User: The target is a SWIM-type domain-containing protein from Thermaceae, possibly just one domain of it, and the binder is a nanobody.

Target sequence: MSKLQRIEGFLSRLERAEAILLEGRVHRVEGLPQVYVVRGSEHYLADLERESCTCPDHAKGNTCKHLLAAVLLERAEKRKDREAVETRA

Starting nanobody: DVQLVESGGGLVQPGGSLRLSCVASGFTSSDEGSGWVRQAPGKGLEWVSYIESDGGIHYADSVEGRFAISRDNAKNTLYLQMNRLKPEDTAVYYCAKEYTVEEYGRPPPRFIAGQGTQVTVSS

The two are predicted to dock like this:
């Protein structure tokens, strides 16, 4: 597989991950740090600490759209936390 | 506050059975989705079974036909009957539940898991 094909595959997964986030289908699991539920035809678990997901695409060794969606949500939450601290300081 | 407490884990021989319980408190509705997640030593998380809000039931292929999920809404309790246990079923089992908080603006669903209960299947 060429570098361009790998880049195109990643971009496609990133686009689908953004849709998942915008559709409100990724949620943090309270009580399990860095674990997210991604709702779809089935509920998948994305674990950012272990860099894993219960989906079939992850079993192939790919960075799946579910894991990317969890990363996107975590980044957005960290940005909000940082901004809240800076505002109060 | 919302809380989930799992129980019923323990040490059992291969071929044995256990029934896990998960008592929920602090929730205002019992119709939301709930299920069981497990983590074997050194492995990632795995959905074991889940009851959706509409009543649909799902099982992982590795446990289908051996495990049975159920709930008693009057007691706010979710159960997992585990039969014909195998060493591969050794894991910490977490109860997980979807819930919502009554707020303005139709808040999104939230998900919570308990502290877990250890199941060890060993001869």
């Amino acid at each position: 597989m060429s570098k361009l094909q790998r880049i195109e595959g990643f971009l496609s997964r990133l686009e689908r991950a953004e849709a998942i986030l915008l559709e409100g289908r990724v949620h943090r699991v309270e009580g399990l740090p860095q674990v997210y539920v991604v709702r779809g035809s089935e509920h998948y678990l994305a674990d950012l600490e272990r860099e894993s997901c219960t989906c079939p695409d992850h079993a192939k060794g790919n960075t799946c759209k579910h894991l990317l969606a969890a990363v996107l949500l975590e980044r957005a939450e960290k940005r909000k936390d940082r901004e809240a601290v800076e505002t109060r300081a | 506050d919302v809380q989930l407490v799992e129980s019923g884990g323990g040490l059992v021989q291969p071929g044995g059975s256990l029934r896990l319980s998960c008592v929920a408190s602090g929730f205002t509705s019992s119709d939301e989705g709930s299920g069981w997640v497990r983590q074997a030593p050194g492995k990632g998380l795995e959905w074991v079974s889940y009851i959706e809000s509409d009543g649909g039931i799902h099982y992982a292929d590795s446990v289908e036909g051996r495990f049975a999920i159920s709930r008693d809404n009057a007691k706010n309790t979710l159960y997992l009957q585990m039969n014909r246990l195998k060493p591969e079923d050794t894991a910490v089992y977490y109860c997980a539940k979807e819930y919502t908080v009554e707020e303005y603006g139709r808040p999104p669903p939230r998900f919570i898991a308990g502290q877990g209960t250890q199941v060890t299947v060993s001869s």

Where do they meet?

Expert: The nanobody sits against the target's strands and adjoining loops, around His27 to Leu32 and His43 to Leu45. It uses framework residues and the end of its long third binding loop, CDR3. Numbering is sequential along each chain, not an antibody scheme. All structures and outcomes here are computed predictions, untested by experiment.

User: As a first step, do the binder substitutions arginine 110 to lysine and phenylalanine 111 to tryptophan give the target a stronger partner?

Expert: No, a predicted equivalent, so the starting design stays. Trp111 reaches target His43 in place of Arg39, while Lys110 loses the salt bridge to target Glu30. A gain and a loss may cancel.

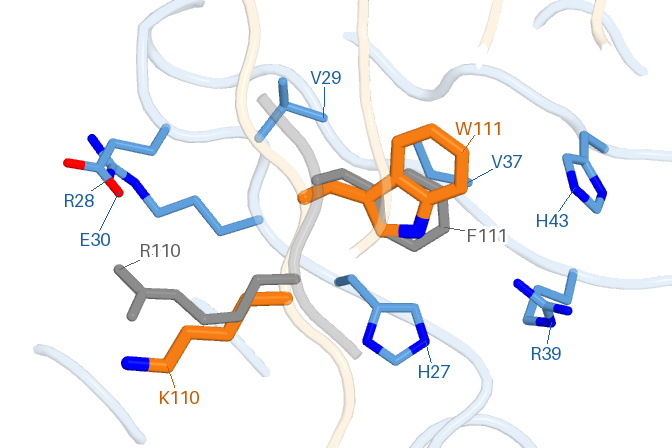
Arginine 110 to lysine and phenylalanine 111 to tryptophan near target Glu30 and His43, with old side chains gray, new ones orange and target residues blue. These views use one predicted model apiece and draw its polar contacts as dashes; the discussion ignores those that don't recur across predictions.

User: How does tyrosine 99 to alanine, with phenylalanine 111 to methionine and isoleucine 112 to proline, rank against the start?

Expert: Far below it in predicted binding. All three original residues touch target Glu30, and the variant cannot be placed reliably. Proline might distort the backbone pairing with Glu30, but its effect is not isolated.

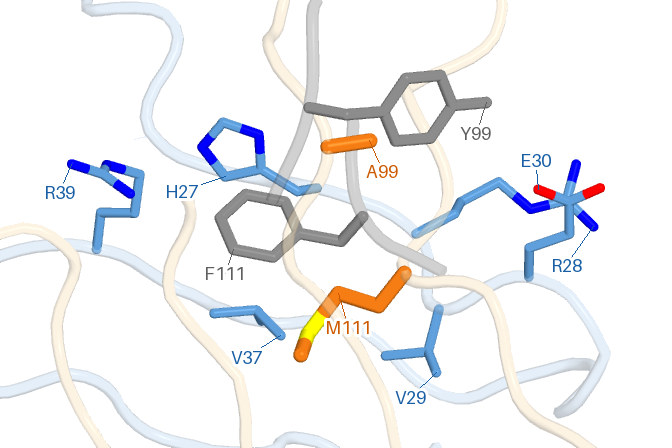
Tyrosine 99 to alanine and phenylalanine 111 to methionine near target Val29 and Glu30.

User: Is the variant with proline 109 to threonine, phenylalanine 111 to tryptophan and isoleucine 112 to methionine the better binder?

Expert: Yes, predicted better, and it becomes the best design so far. Trp111 lies against target His27, Val29, Val37 and His43, and binder Tyr50 replaces Trp47 in hydrogen bonding to the His43 backbone. Thr109 still touches target His27, while Met112 only grazes the target. The larger ring plausibly fills this partly nonpolar patch better, though the three substitutions share the credit.

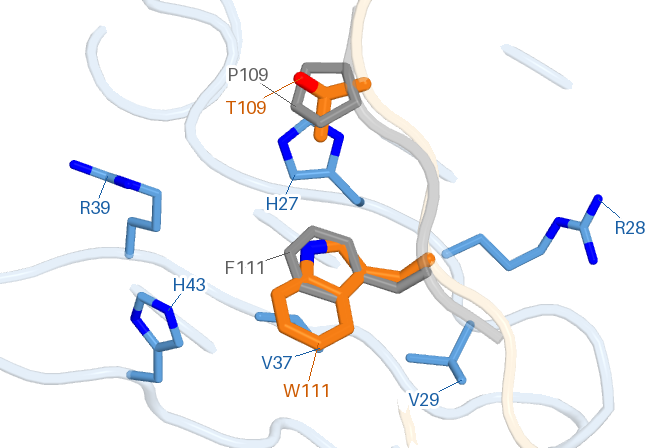
Proline 109 to threonine and phenylalanine 111 to tryptophan near target His27, Val37 and His43.

User: How do glutamate 32 to asparagine and threonine 109 to valine change affinity?

Expert: They are predicted to leave it about unchanged, and neither is kept. Binder position 32 makes no lasting contact either way. Val109, similar in shape to threonine, still rests on target His27 and adds a hydrogen bond from its backbone.

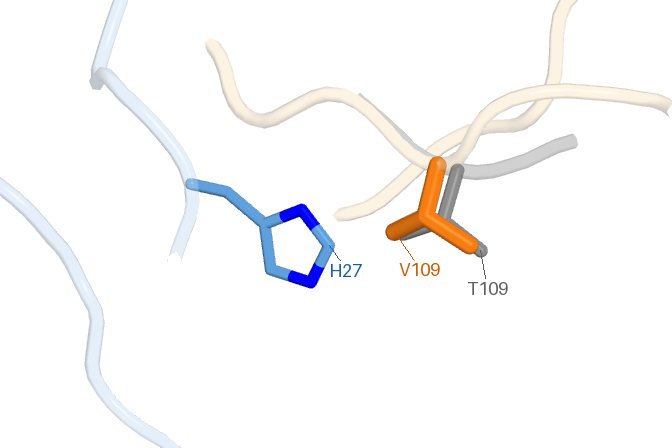
Threonine 109 to valine beside target His27.

User: State whether glycine 56 to asparagine with arginine 110 to leucine is favourable for binding.

Expert: Favourable in the prediction, and both carry forward. Leu110 trades the salt bridge with target Glu30 for packing against Arg28, and binder Trp111 gains a backbone hydrogen bond with that arginine. Asn56 has no steady contact. Leucine may suit the nonpolar stem of Arg28 and let the backbones pair more closely.

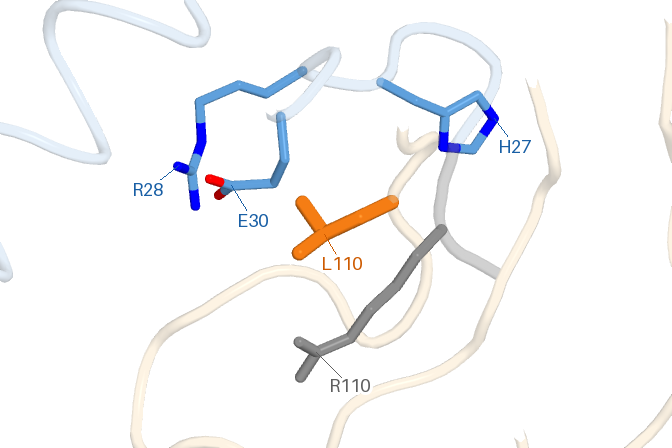
Arginine 110 to leucine near target Arg28 and Glu30.

User: Does the variant with serine 30 to asparagine and tryptophan 111 to phenylalanine bind less well than the best design so far?

Expert: Yes, far less well by prediction. Phe111 loses the contact with target His43 and the backbone bond with Arg28, and binder Tyr50 loses its hydrogen bond. Binder position 30 stays off the interface, so the smaller ring is the likelier cause.

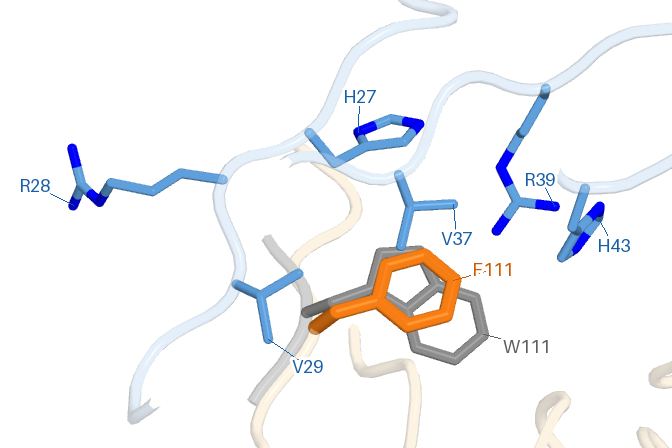
Tryptophan 111 to phenylalanine near target Arg28, Val37 and His43.

User: Do leucine 110 to arginine and methionine 112 to asparagine make a stronger partner?

Expert: No, a weaker one is predicted. Arg110 forms a salt bridge with target Glu77 but gives up the packing on Arg28, and binder Arg106 comes near the like-charged target Lys80. Asn112 still touches target Glu30. An exposed salt bridge may not repay the lost packing.

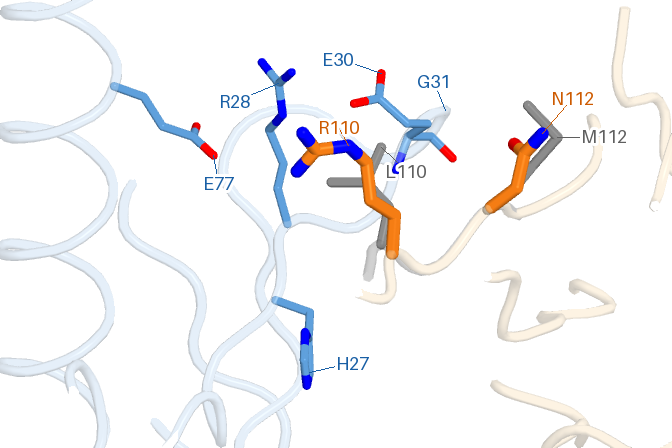
Leucine 110 to arginine and methionine 112 to asparagine near target Arg28, Glu30 and Glu77.

User: Where does glycine 105 to tyrosine with tryptophan 111 to leucine rank?

Expert: Level with the best design so far in predicted binding, so it is not adopted. Tyr105 finds no stable contact. Leu111 keeps target Val29 and Val37 but loses His27, His43 and the Arg28 backbone bond. New hydrogen bonds from binder Trp47 and Glu52 to target His43 may compensate.

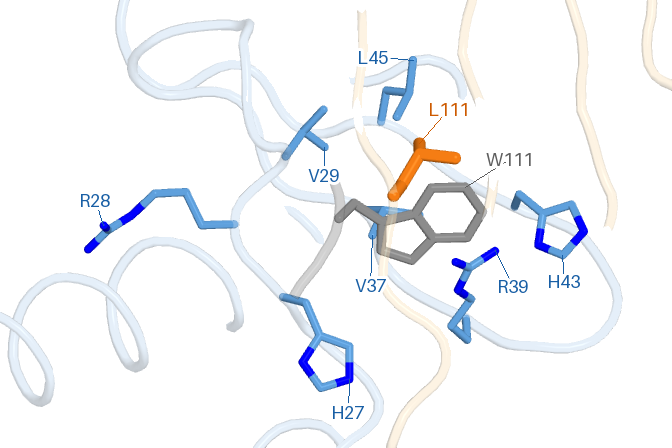
Tryptophan 111 to leucine near target Val29, Val37 and His43.

User: Do isoleucine 57 to proline, threonine 109 to proline and methionine 112 to isoleucine make a better binder?

Expert: No, predicted far worse. The contacts do not explain it: positions 109 and 112 keep target His27 and Glu30, and position 57 stays out of contact. Proline at 57 could strain the nanobody's own fold, but that is a guess.

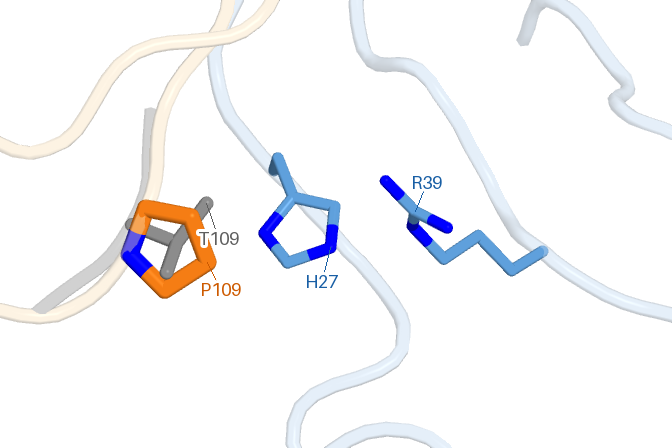
Threonine 109 to proline near target His27 and Arg39.

User: What do tryptophan 111 to phenylalanine and methionine 112 to isoleucine do to affinity?

Expert: They are expected to lower it sharply. Ile112 still touches target Glu30, and Phe111 keeps the backbone bonds with Arg28 and Glu30. Yet target His43 again loses both the ring contact and the bond from binder Tyr50, which suggests that backbone pairing alone is not enough.

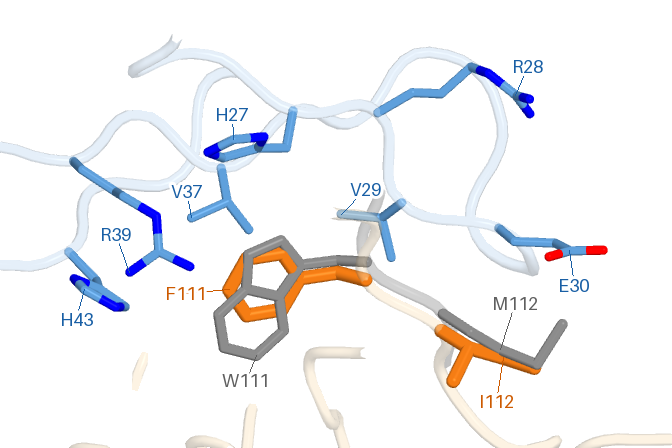
Tryptophan 111 to phenylalanine and methionine 112 to isoleucine near target Glu30 and His43.

User: Is proline 108 to valine with threonine 109 to valine favourable or unfavourable?

Expert: Favourable for predicted binding, and this becomes the best design so far. Val108 has no steady contact, and Val109 holds target His27 as threonine does. Elsewhere, binder Tyr104 meets Lys80 on a target helix, and binder Glu103 forms a salt bridge with target Arg28, despite nearing the like-charged Glu77. Removing proline may let the loop settle differently, though this step does not isolate that.

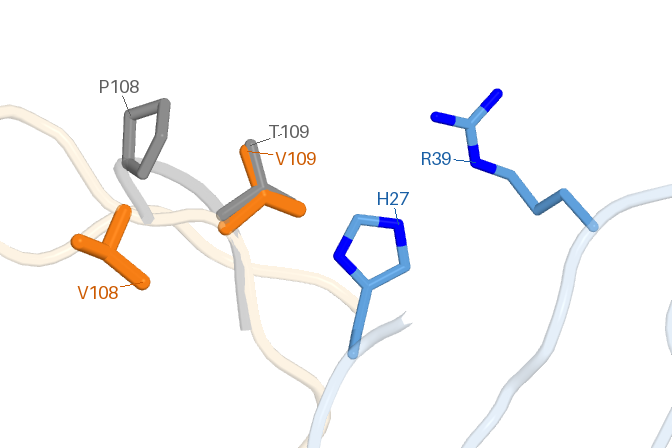
Proline 108 to valine and threonine 109 to valine, with target His27 and Arg39.

User: Does the design bind less well with tyrosine 50 to phenylalanine, glutamate 103 to serine and leucine 110 to isoleucine?

Expert: Yes, much less well as modelled. Phe50 still touches target His43 but lacks the hydroxyl that bonds to its backbone. Ser103 and Ile110 both let go of target Arg28, and binder Tyr104 leaves target Lys80. Any of these losses could contribute.

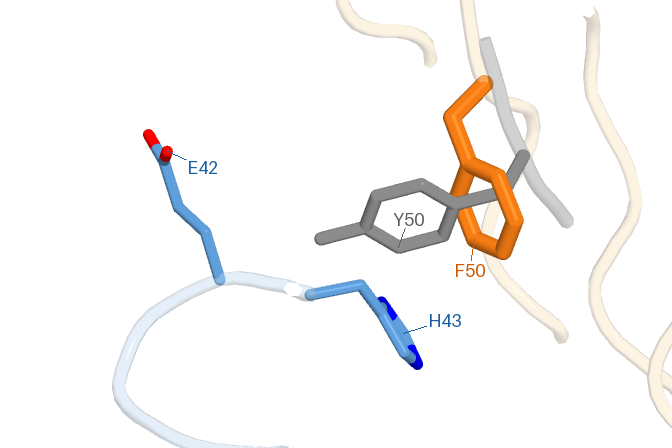
Tyrosine 50 to phenylalanine near target Glu42 and His43.

User: Does the target get a stronger partner from leucine 110 to glutamate, tryptophan 111 to isoleucine and methionine 112 to histidine?

Expert: No, a far weaker one in the prediction. Glu110 loses the packing on target Arg28 and Glu30, perhaps repelled by the latter. Ile111 misses target His43 and the Arg28 backbone bond. His112 keeps its contact, but binder Glu103 loses its salt bridge and Tyr104 its hold on target Lys80.

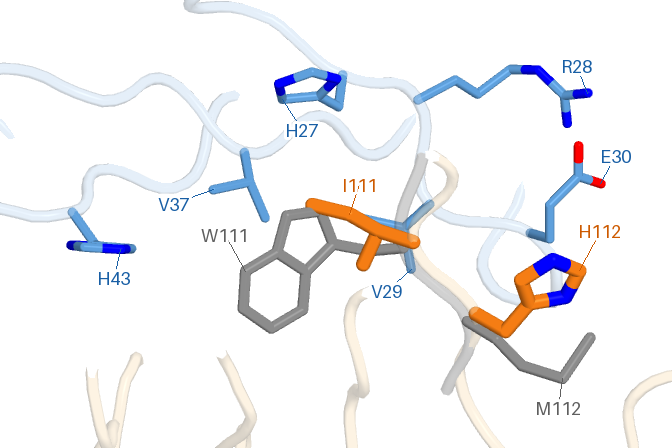
Tryptophan 111 to isoleucine and methionine 112 to histidine near target Arg28, Glu30 and His43.

User: How should tyrosine 50 to serine with valine 109 to serine be ranked?

Expert: Far below the best design so far in predicted binding. No dependable arrangement emerges, so the new contacts are unknown. Serine is probably too small to replace Tyr50 against target His43, and offers target His27 less surface than valine.

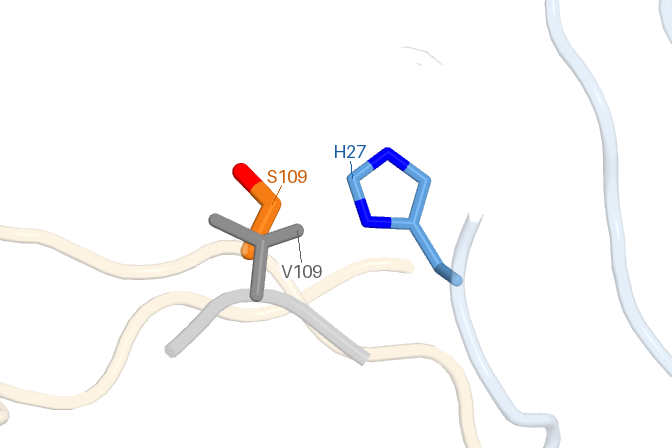
Valine 109 to serine beside target His27.

User: Is the variant with tyrosine 104 to phenylalanine and tryptophan 111 to leucine the better binder?

Expert: No, predicted worse. Tyr104 lies along target Lys80, Asp81 and Ala84 and hydrogen bonds to Asp81, whereas Phe104 holds none of them. Leu111 again covers less than tryptophan. Since leucine is tolerated in an earlier step, the missing hydroxyl may matter more, although the surrounding design differs.

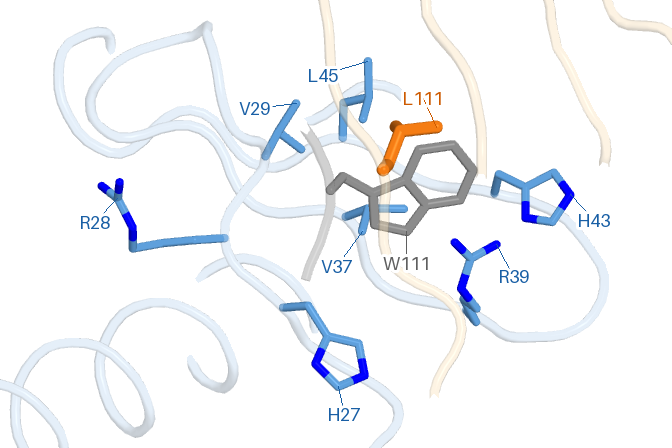
Tryptophan 111 to leucine near target His27, Val29 and Val37.

User: How does affinity respond to tyrosine 50 to alanine, glutamate 52 to aspartate and tyrosine 104 to leucine?

Expert: It is predicted to fall steeply. Ala50 loses target His43, Leu104 loses the target helix, and binder Glu103 loses its salt bridge. Glu52 only brushes His43 to begin with, so the tyrosines probably account for more of the drop.

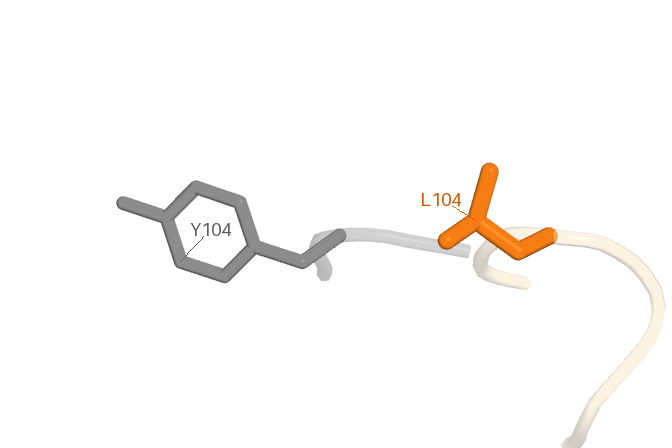
Tyrosine 104 to leucine, with the old binder laid onto the new pose and no target residue near enough to draw.

User: State whether tyrosine 50 to threonine, tyrosine 99 to tryptophan and glutamate 103 to glycine together favour binding.

Expert: They are computed to be strongly unfavourable, and the binder's placement becomes uncertain. The side chains that bond to target His43 and Arg28 are both gone, a plausible cause. Tyr99 only skims target Glu30, and the effect of enlarging it cannot be separated.

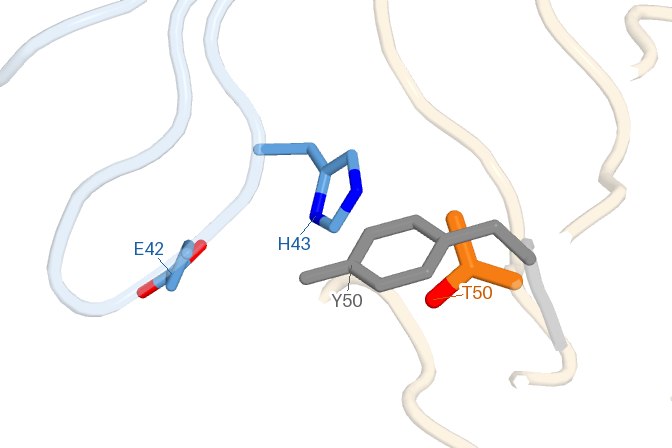
Tyrosine 50 to threonine near target Glu42 and His43.

User: Does the variant with glutamate 52 to threonine and tryptophan 111 to arginine bind less well?

Expert: Yes, far less well by prediction, with no trustworthy picture of the complex. Glu52 has little contact to lose. The likelier problem is that Arg111 brings a flexible, charged side chain to where a broad ring covers target Val29 and Val37.

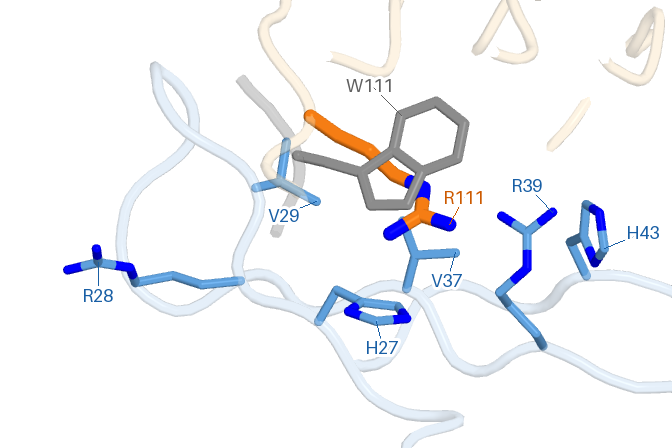
Tryptophan 111 to arginine near target Val29, Val37 and His43.

User: Which design is best overall?

Expert: The one carrying Asn56, Val108, Val109, Leu110, Trp111 and Met112. It is predicted to bind far better than the start, with a confidently modelled interface.

Final sequence: DVQLVESGGGLVQPGGSLRLSCVASGFTSSDEGSGWVRQAPGKGLEWVSYIESDGNIHYADSVEGRFAISRDNAKNTLYLQMNRLKPEDTAVYYCAKEYTVEEYGRPVVLWMAGQGTQVTVSS

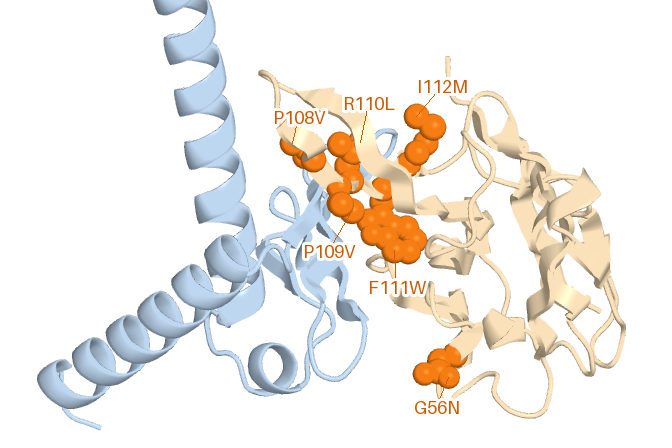
The final complex, with the target pale blue, the binder pale orange and side chains that differ from the start as orange spheres.

User: What does this target want from a binder?

Expert: The predictions favour a loop whose backbone, at binder positions 109, 111 and 113, hydrogen bonds along target His27 to Glu30. Its side chains are best largely nonpolar: valine at 109, leucine at 110 against target Arg28, methionine at 112, and tryptophan at 111 spanning target Val29, Val37 and His43.

Around that core, they favour tyrosines that both pack and hydrogen bond, Tyr50 to target His43 and Tyr104 to target Asp81, plus Glu103 paired with target Arg28. Valine at 108 may help the loop reach the helix. Binder Val37, Leu45, Trp47 and Tyr94 supply framework packing, though no step tests them.

The predictions argue against replacing either tyrosine, putting a charge at 110, or using phenylalanine, isoleucine or arginine at 111, where leucine at best breaks even. Since every step combines substitutions, each of these preferences is an inference.